# Side-chain edits in a minibinder against a bacterial aldo/keto reductase

This site asks a binder to cover nonpolar side chains, satisfy the backbone hydrogen bonds of an exposed strand, and accommodate nearby charges of both signs. It belongs to a bacterial oxidoreductase of the aldo/keto reductase family, subgroup 1, and the sequence shown may be a single domain of that protein.

Target sequence: MLNEIQILNNGYPMPSVGLGVYKISDEDMTKVVNAAIDAGYRAFDTAYFYDNEASLGRALKDNGVDREDLFITTKLWNDYQGYEKTFEYFNKSIENLQTDYLDLFLIHWPCEADGLFLETYKAMEELYEQGKVKQ

Starting minibinder, 79 residues: QLPRMTRAQVLARAREVAANLAPYAREDGIEIELRMRVHFPDQPRPQTVYASVWKDKNGRIRYRIVYYDKNGNEVTVYQ

Modelled complex:
Amino acid sequence: MLNEIQILNNGYPMPSVGLGVYKISDEDMTKVVNAAIDAGYRAFDTAYFYDNEASLGRALKDNGVDREDLFITTKLWNDYQGYEKTFEYFNKSIENLQTDYLDLFLIHWPCEADGLFLETYKAMEELYEQGKVKQ
Amino acid sequence: QLPRMTRAQVLARAREVAANLAPYAREDGIEIELRMRVHFPDQPRPQTVYASVWKDKNGRIRYRIVYYDKNGNEVTVYQ
């Protein structure tokens, strides 16, 4: 039921249904994640700004579901745009999430006003080339 | 490819998908957001439909579904 798959433009599979964890507290994270996995959810969407990446990562690790069966999305906060900062905060996010890669890495609120946007995309492109971001 | 779904089928699917997590919805602590890929029959491309589940002040489980119509306007449906 919840395990339907669609294919992204680059051929990378993405579950058709995912859970956003925006308002889920650290206290509730484990029980919500466990219930979601039991119900067949495999895609989880967070952001660095939500301040809950570590609790999500811990919950997914403790659940024991295989990482290859998960689709994990997080987002770079606008203030951390830039070539060097993108790598720095990407590393903080994957450390929090307890994984070596993301399925999808987004800019939270894209800012098109300056060259930091282009530098950010350059860093994200390099992460993609290194296999650290799958999309 | 995604099957085509009427608006009524999309709303029913959103509620079905969210119902598994409704016991964890809270007024003050948890609003659970779902993202679903949907293809409406009168639109050329699929889109992502957002569904949220929460508990209102009277203890009722409520659903909010957000999608875009053929003109690009945001539509919010409460269930």

The binder lays its first helix against the target's helices and loops and pairs its first strand with a target strand. All structures and outcomes here come from computer prediction, with no laboratory measurement behind them. Each step edits the binder and compares the variant with the template, meaning the best design up to that point.

1. N20L is predicted to be deleterious. Asn20, in the binder's first helix, rests against target Ala39, whereas the leucine variant cannot be placed on the target with confidence. A nonpolar side chain looks reasonable beside alanine, so the contacts do not explain the loss. The starting design remains the template.

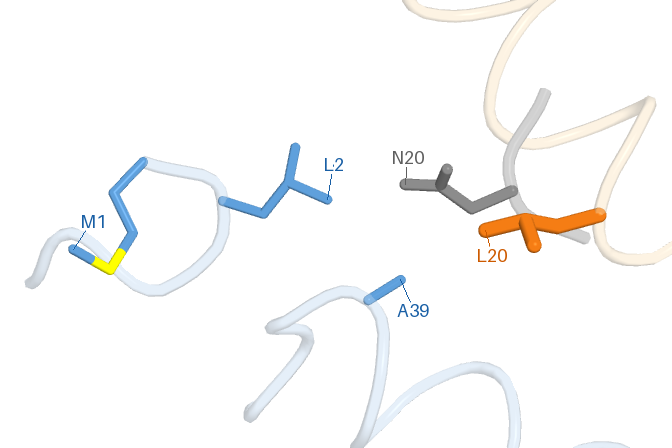
N20L is shown with target Met1, Leu2 and Ala39, with the old side chain in gray, the new in orange and target residues in blue. Dashes in these pictures mark polar contacts in a single prediction; some don't hold up in repeat predictions, and the text doesn't count them.

2. V17A with R26Y leaves computed binding about the same. At binder position 17, alanine keeps the backbone hydrogen bond to target Tyr41 but loses valine's packing against target Leu2, Val17 and Tyr41. Further along the helix, Tyr26 gives up arginine's salt bridge to target Asp28. New polar contacts from binder Arg13 to target Glu4 and Ser16 may compensate. Neither edit is kept.

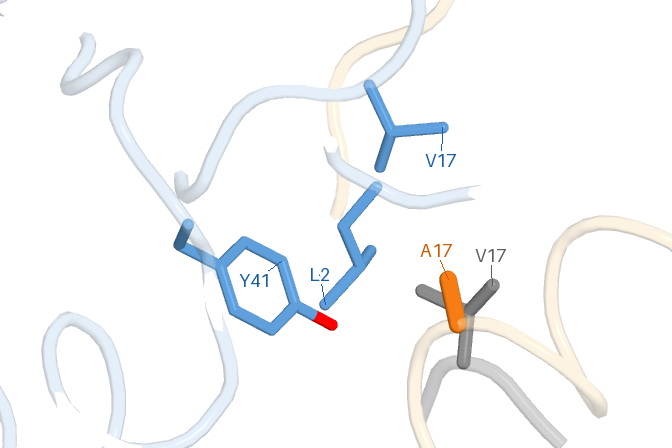
V17A is shown with target Leu2, Val17 and Tyr41.

3. N20F makes the modelled interaction weaker. A large aromatic ring replaces the small amide beside target Ala39, and the binder's position becomes uncertain, as it does with leucine. In this template, extra nonpolar bulk at position 20 seems poorly accommodated, and the edit is dropped.

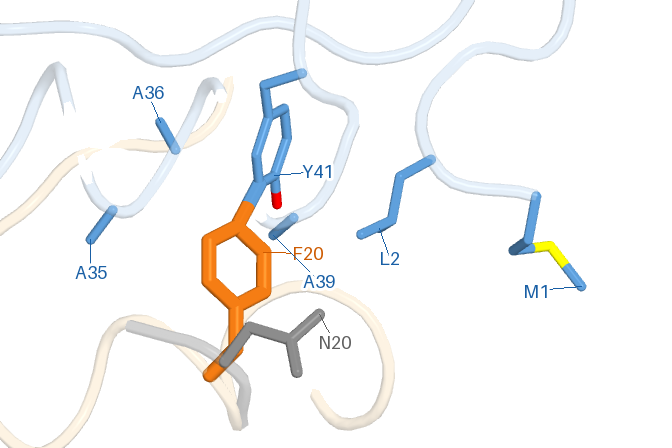
N20F is shown with target Met1, Leu2, Ala35, Ala36, Ala39 and Tyr41.

4. N20L with L34V is predicted to be beneficial. Binder Leu20 keeps the contact with target Ala39 and also reaches target Leu2, while Val34, on the first strand, meets target Tyr41 as leucine did. Only L34V separates this variant from step 1, so the shorter side chain helps when Leu20 is present, perhaps by letting helix and strand settle around the tyrosine. Both edits enter the template.

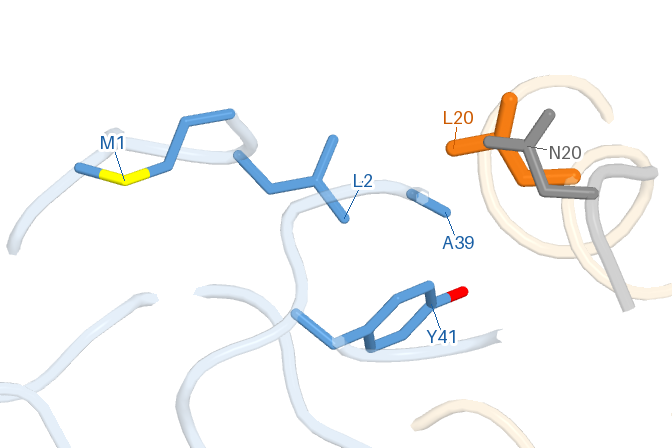
N20L is shown with target Met1, Leu2, Ala39 and Tyr41.

5. With R35W, computed binding goes up. Arg35, on the binder's first strand, forms a salt bridge with target Asp45 but also lies near the like charge of target Lys75. Tryptophan keeps the backbone hydrogen bond to target Gly18 and spreads over target Met14, Ser16, Val17, Gly18 and Ala43, while binder Ile32 gains contact with target Val32. Covering this surface is probably worth more than an ion pair offset by repulsion. The edit is carried forward.

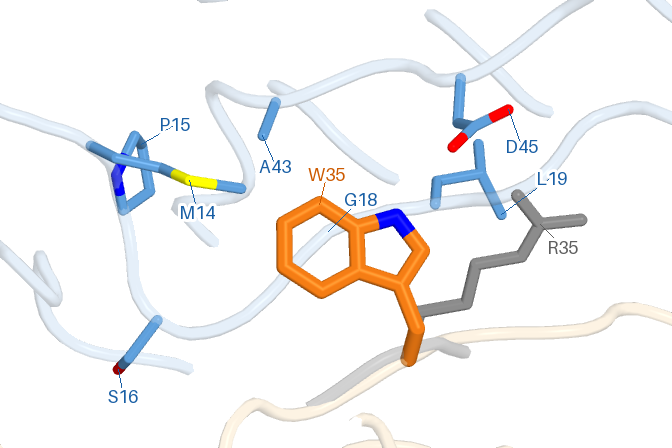
R35W is shown with target Met14, Pro15, Ser16, Gly18, Leu19, Ala43 and Asp45.

6. Y24A strengthens the modelled interaction. Tyr24 of the binder's helix leans on target Ala35, whereas alanine meets target Val32. Alanine favors helical structure, and its small size may let the two surfaces fit more comfortably, though the exchange of contacts alone does not establish the cause. Ala24 joins the template.

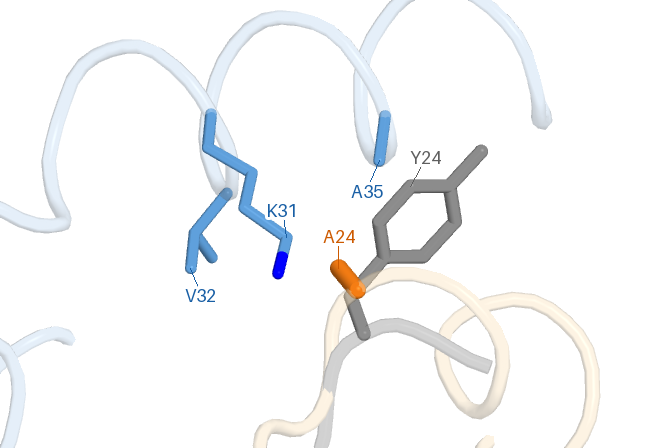
Y24A is shown with target Lys31, Val32 and Ala35.

7. E31D with I32A is predicted to be strongly deleterious. The shorter Asp31 in the binder's loop loses the salt bridge to target Lys23, and Ala32 no longer reaches target Val32. Both now only graze the target. The binder's helix also loses contacts with target Val32, Ala35 and Ala39, although binder Trp35 gains one with target Leu19. This suggests a shift of the whole binder, which either edit could cause. Both are discarded.

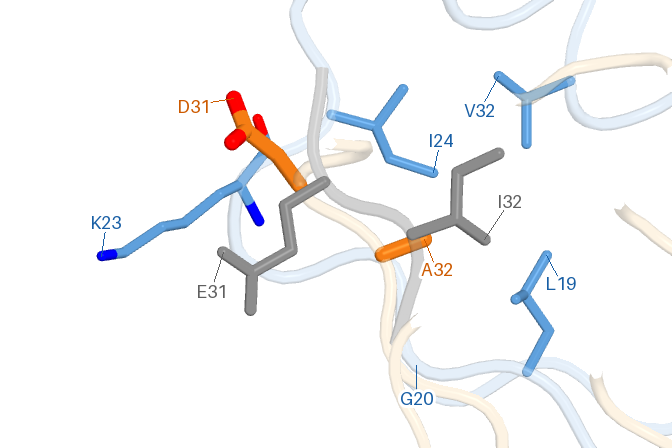
E31D and I32A are shown with target Leu19, Gly20, Lys23, Ile24 and Val32.

8. R26Q with D28L raises computed binding. Binder Gln26 gives up the salt bridge to target Asp28. At binder position 28, an aspartate with no lasting contact becomes a leucine lying against target Asp28 and Lys31. Elsewhere, binder Leu2 gains target Gln6 and binder Ala24 loses target Val32. Leucine may help by covering the carbon portions of charged side chains and removing an acid near another acid, but the edits are not tested separately. The template takes both.

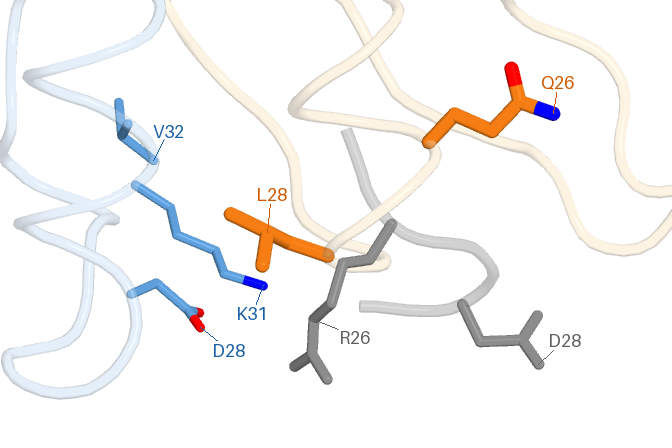
D28L and R26Q are shown with target Asp28, Lys31 and Val32, with the old binder superimposed on the new pose.

9. E33Y with R37Q is predicted to be neutral. These strand positions keep their backbone hydrogen bonds to target Gly20 and Ser16, and binder Gln37 touches target Gln6 and Ser16 as arginine did. Binder Tyr33 adds a contact with target Tyr22, but binder Glu31 loses its salt bridge to target Lys23. Gain and loss may cancel, and the template is unchanged.

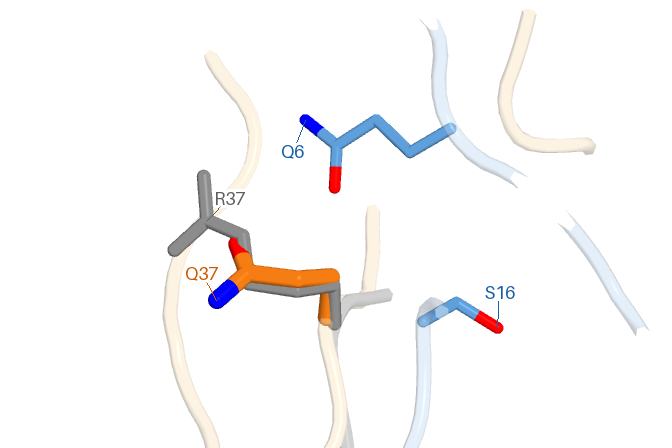
R37Q is shown with target Gln6 and Ser16.

10. With I30R, computed binding goes down sharply. Ile30, in the loop between the binder's helix and strand, sits against target Asp28. Arginine might seem a natural partner for that acid, yet the variant has no reliable bound arrangement. A compact nonpolar side chain may be needed to seat this loop, and Ile30 stays.

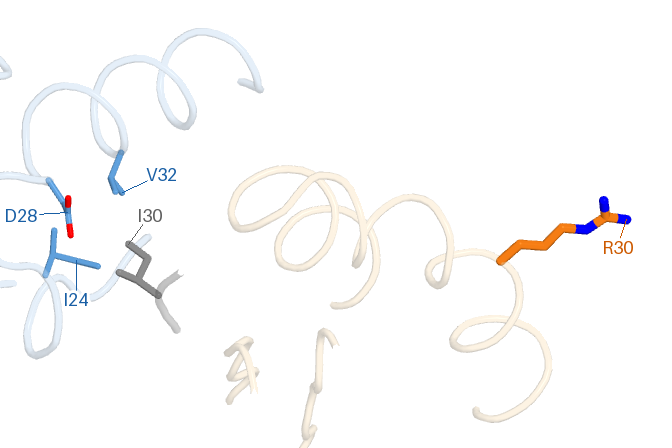
I30R is shown with target Ile24, Asp28 and Val32, with the variant superimposed on the template's pose.

11. L21Y with M36L makes the modelled interaction much weaker. In the template, binder Leu21 nestles among target Ala35, Ala36 and Tyr41, and binder Met36 touches target Val17. The variant's placement is too uncertain to assign contacts. A bulky ring with a hydroxyl could overfill the space around position 21, but M36L may also contribute. Neither is retained.

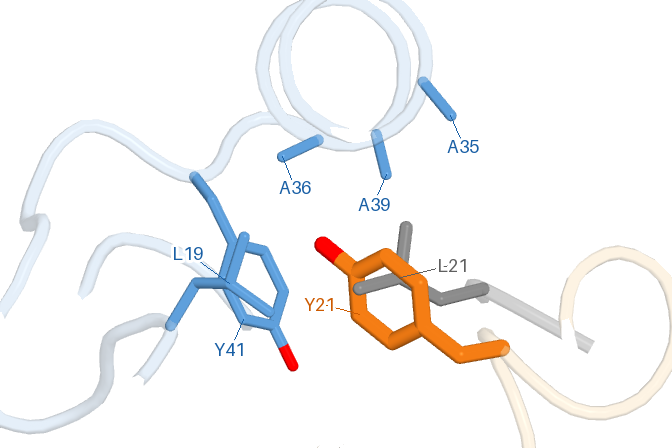
L21Y is shown with target Leu19, Ala35, Ala36, Ala39 and Tyr41.

12. M36I has little effect on computed binding. Isoleucine on the binder's strand contacts target Val17 just as methionine does, suggesting that either nonpolar shape serves. Binder Val17 gains packing against target Tyr41, while binder Leu2 leaves target Gln6. The template keeps Met36.

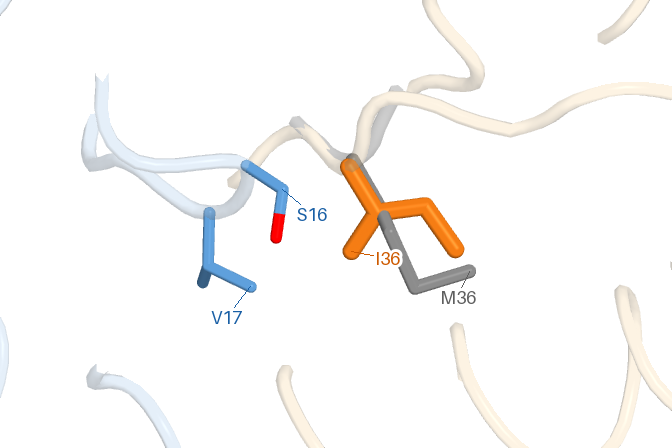
M36I is shown with target Ser16 and Val17.

13. A18Y is predicted to be deleterious. Alanine and tyrosine at this helix position both only brush target Tyr41, so the ring adds little interface. Binder Met36 loses target Val17, while binder Val17 gains packing against target Tyr41. The added bulk may disturb how the binder's helix sits on its own strands, though the contacts leave the cause open. Ala18 stays.

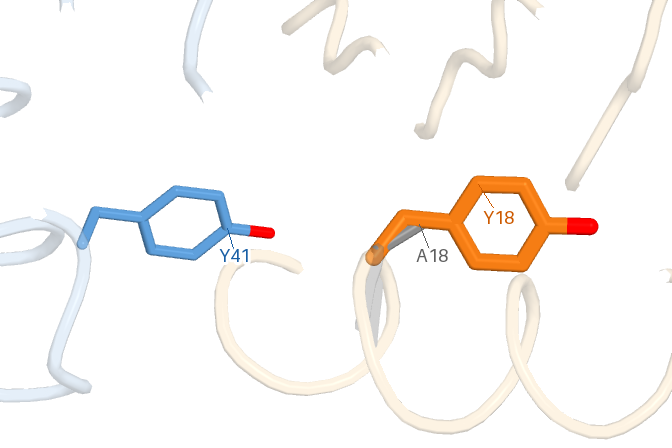
A18Y is shown with target Tyr41.

14. E33I with Y68A leaves the modelled interaction about as strong as before. Binder Ile33 preserves the hydrogen bond to target Gly20, which uses only backbone atoms. Position 68, on the binder's third strand, has no persistent target contact as either residue. The salt bridge from binder Glu31 to target Lys23 disappears without an evident net cost. The edits are not adopted.

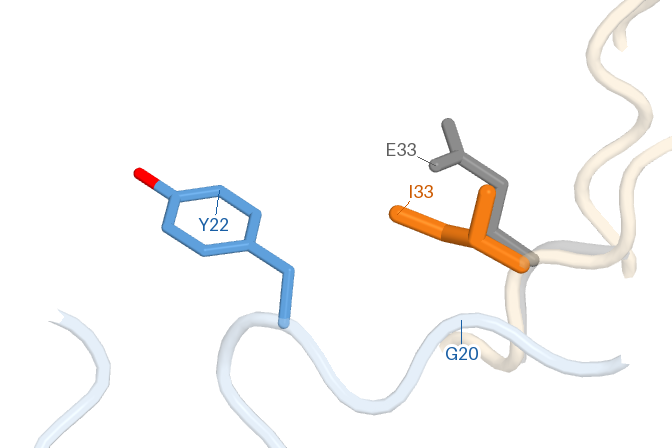
E33I is shown with target Gly20 and Tyr22.

15. E33I with R37L is predicted to be neutral. Binder Leu37 exchanges arginine's contact with target Gln6 for one with target Met14 and stays against target Ser16. Both edited positions retain their backbone hydrogen bonds, while binder Glu31 again parts from target Lys23. Strand pairing appears to matter more here than side-chain identity. The template stands.

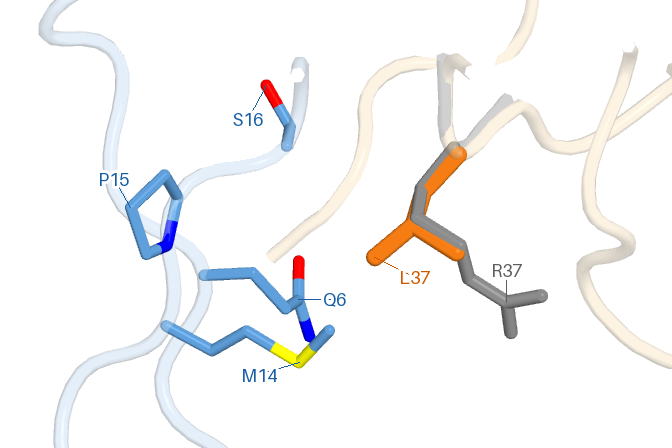
R37L is shown with target Gln6, Met14, Pro15 and Ser16.

16. With E33R, computed binding holds about level. Even this charge reversal preserves the backbone bond to target Gly20. As in the other variants at position 33, target Lys23 loses both its salt bridge with binder Glu31 and its proximity to the like charge of binder Arg64. Removing an attraction and a repulsion together may explain the even result. Glu33 is retained.

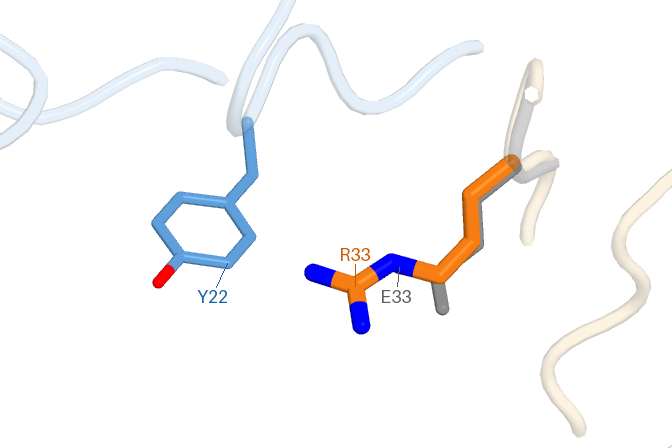
E33R is shown with target Tyr22.

17. L2F with L20Y is predicted to be neutral. Phe2, near the binder's amino terminus, touches target Gln6 as leucine did. Binder Tyr20 still covers target Leu2 and Ala39 but loses target Tyr41, and binder Arg37 loses its packing against target Ser16. An aromatic residue at position 20 thus seems tolerable in this background, in contrast to step 3. Neither edit goes forward.

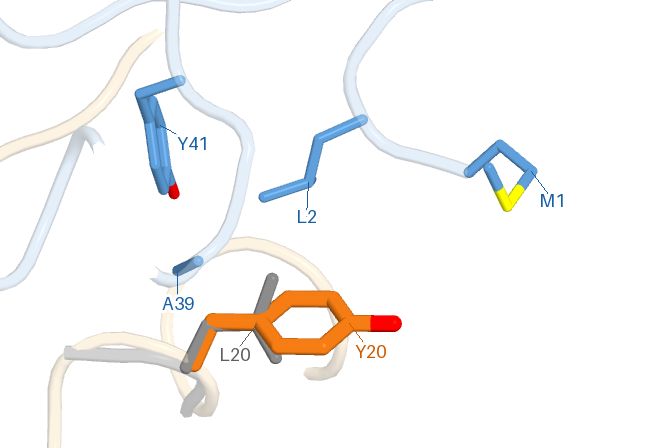
L20Y is shown with target Met1, Leu2, Ala39 and Tyr41.

18. I32N with W35Y greatly lowers computed binding. Binder Asn32 only skims target Ile24 and Val32, putting a polar amide where isoleucine made nonpolar contact. Binder Tyr35 keeps the backbone bond to target Gly18 and reaches target Asp45, but no longer covers target Met14, Ser16 or Ala43. Either loss could matter, although this variant and that of step 7 share the removal of Ile32. Both edits are rejected.

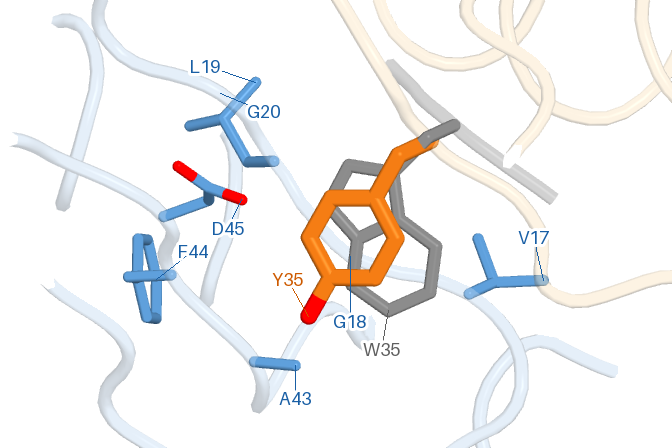
W35Y is shown with target Val17, Gly18, Leu19, Gly20, Ala43, Phe44 and Asp45.

19. N71D leaves the modelled interaction essentially unchanged. Neither residue at this binder loop position makes a sustained contact with the target, so the added negative charge is probably too remote to matter. The template keeps Asn71.

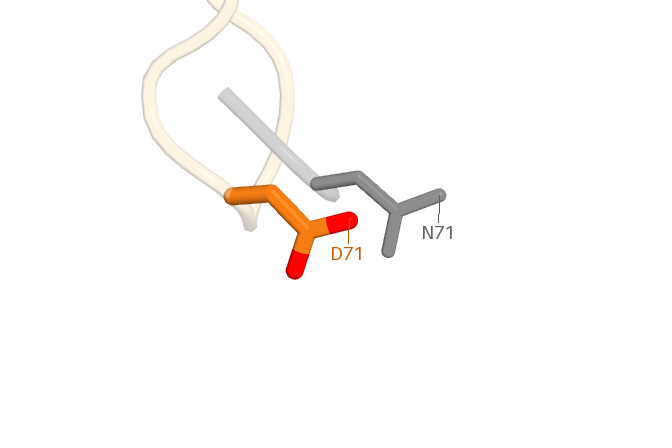
N71D is shown, with no target residue near enough to draw.

The best design overall is the template from step 8, carrying N20L, Y24A, R26Q, D28L, L34V and R35W. Its computed binding is far better than that of the starting design, and its interface is predicted with confidence.

Final sequence: QLPRMTRAQVLARAREVAALLAPAAQELGIEIEVWMRVHFPDQPRPQTVYASVWKDKNGRIRYRIVYYDKNGNEVTVYQ

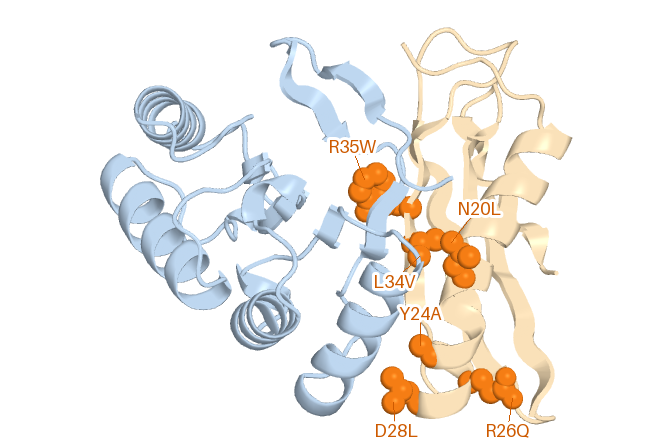
The whole final complex is shown with the target in pale blue, the binder in pale orange and the side chains that differ from the start as orange spheres.

Against this target, the predictions favor a paired strand flanked by well-fitted nonpolar side chains. Binder positions 33, 35 and 37 make backbone hydrogen bonds to target Gly20, Gly18 and Ser16, respectively. Positions 33 and 37 accept varied side chains, while position 35 does best with tryptophan lying across the target strand. Binder position 36 takes methionine or isoleucine against target Val17, and binder Ile32 supplies a nonpolar partner for target Val32.

Along the binder's helix, the favored arrangement sets Leu20 and Leu21 over the patch formed by target Leu2, Ala35, Ala36, Ala39 and Tyr41, supported by binder Val34 from the strand. It has a small alanine at binder position 24 and the combination of Gln26 and Leu28 near the helix end. In the following loop, binder Ile30 rests against target Asp28. The salt bridge from binder Glu31 to target Lys23 can be lost with little predicted cost.

The predictions argue against arginine at binder position 30, tyrosine at 18, and leucine or phenylalanine at 20 in the otherwise unedited starting design. Less certainly, because the evidence comes from paired edits, they disfavor tyrosine at 21 or 35 and a small or polar residue at 32. Overall, they reward fit and surface coverage more consistently than charge pairing, and the value of a side chain depends on its neighbors.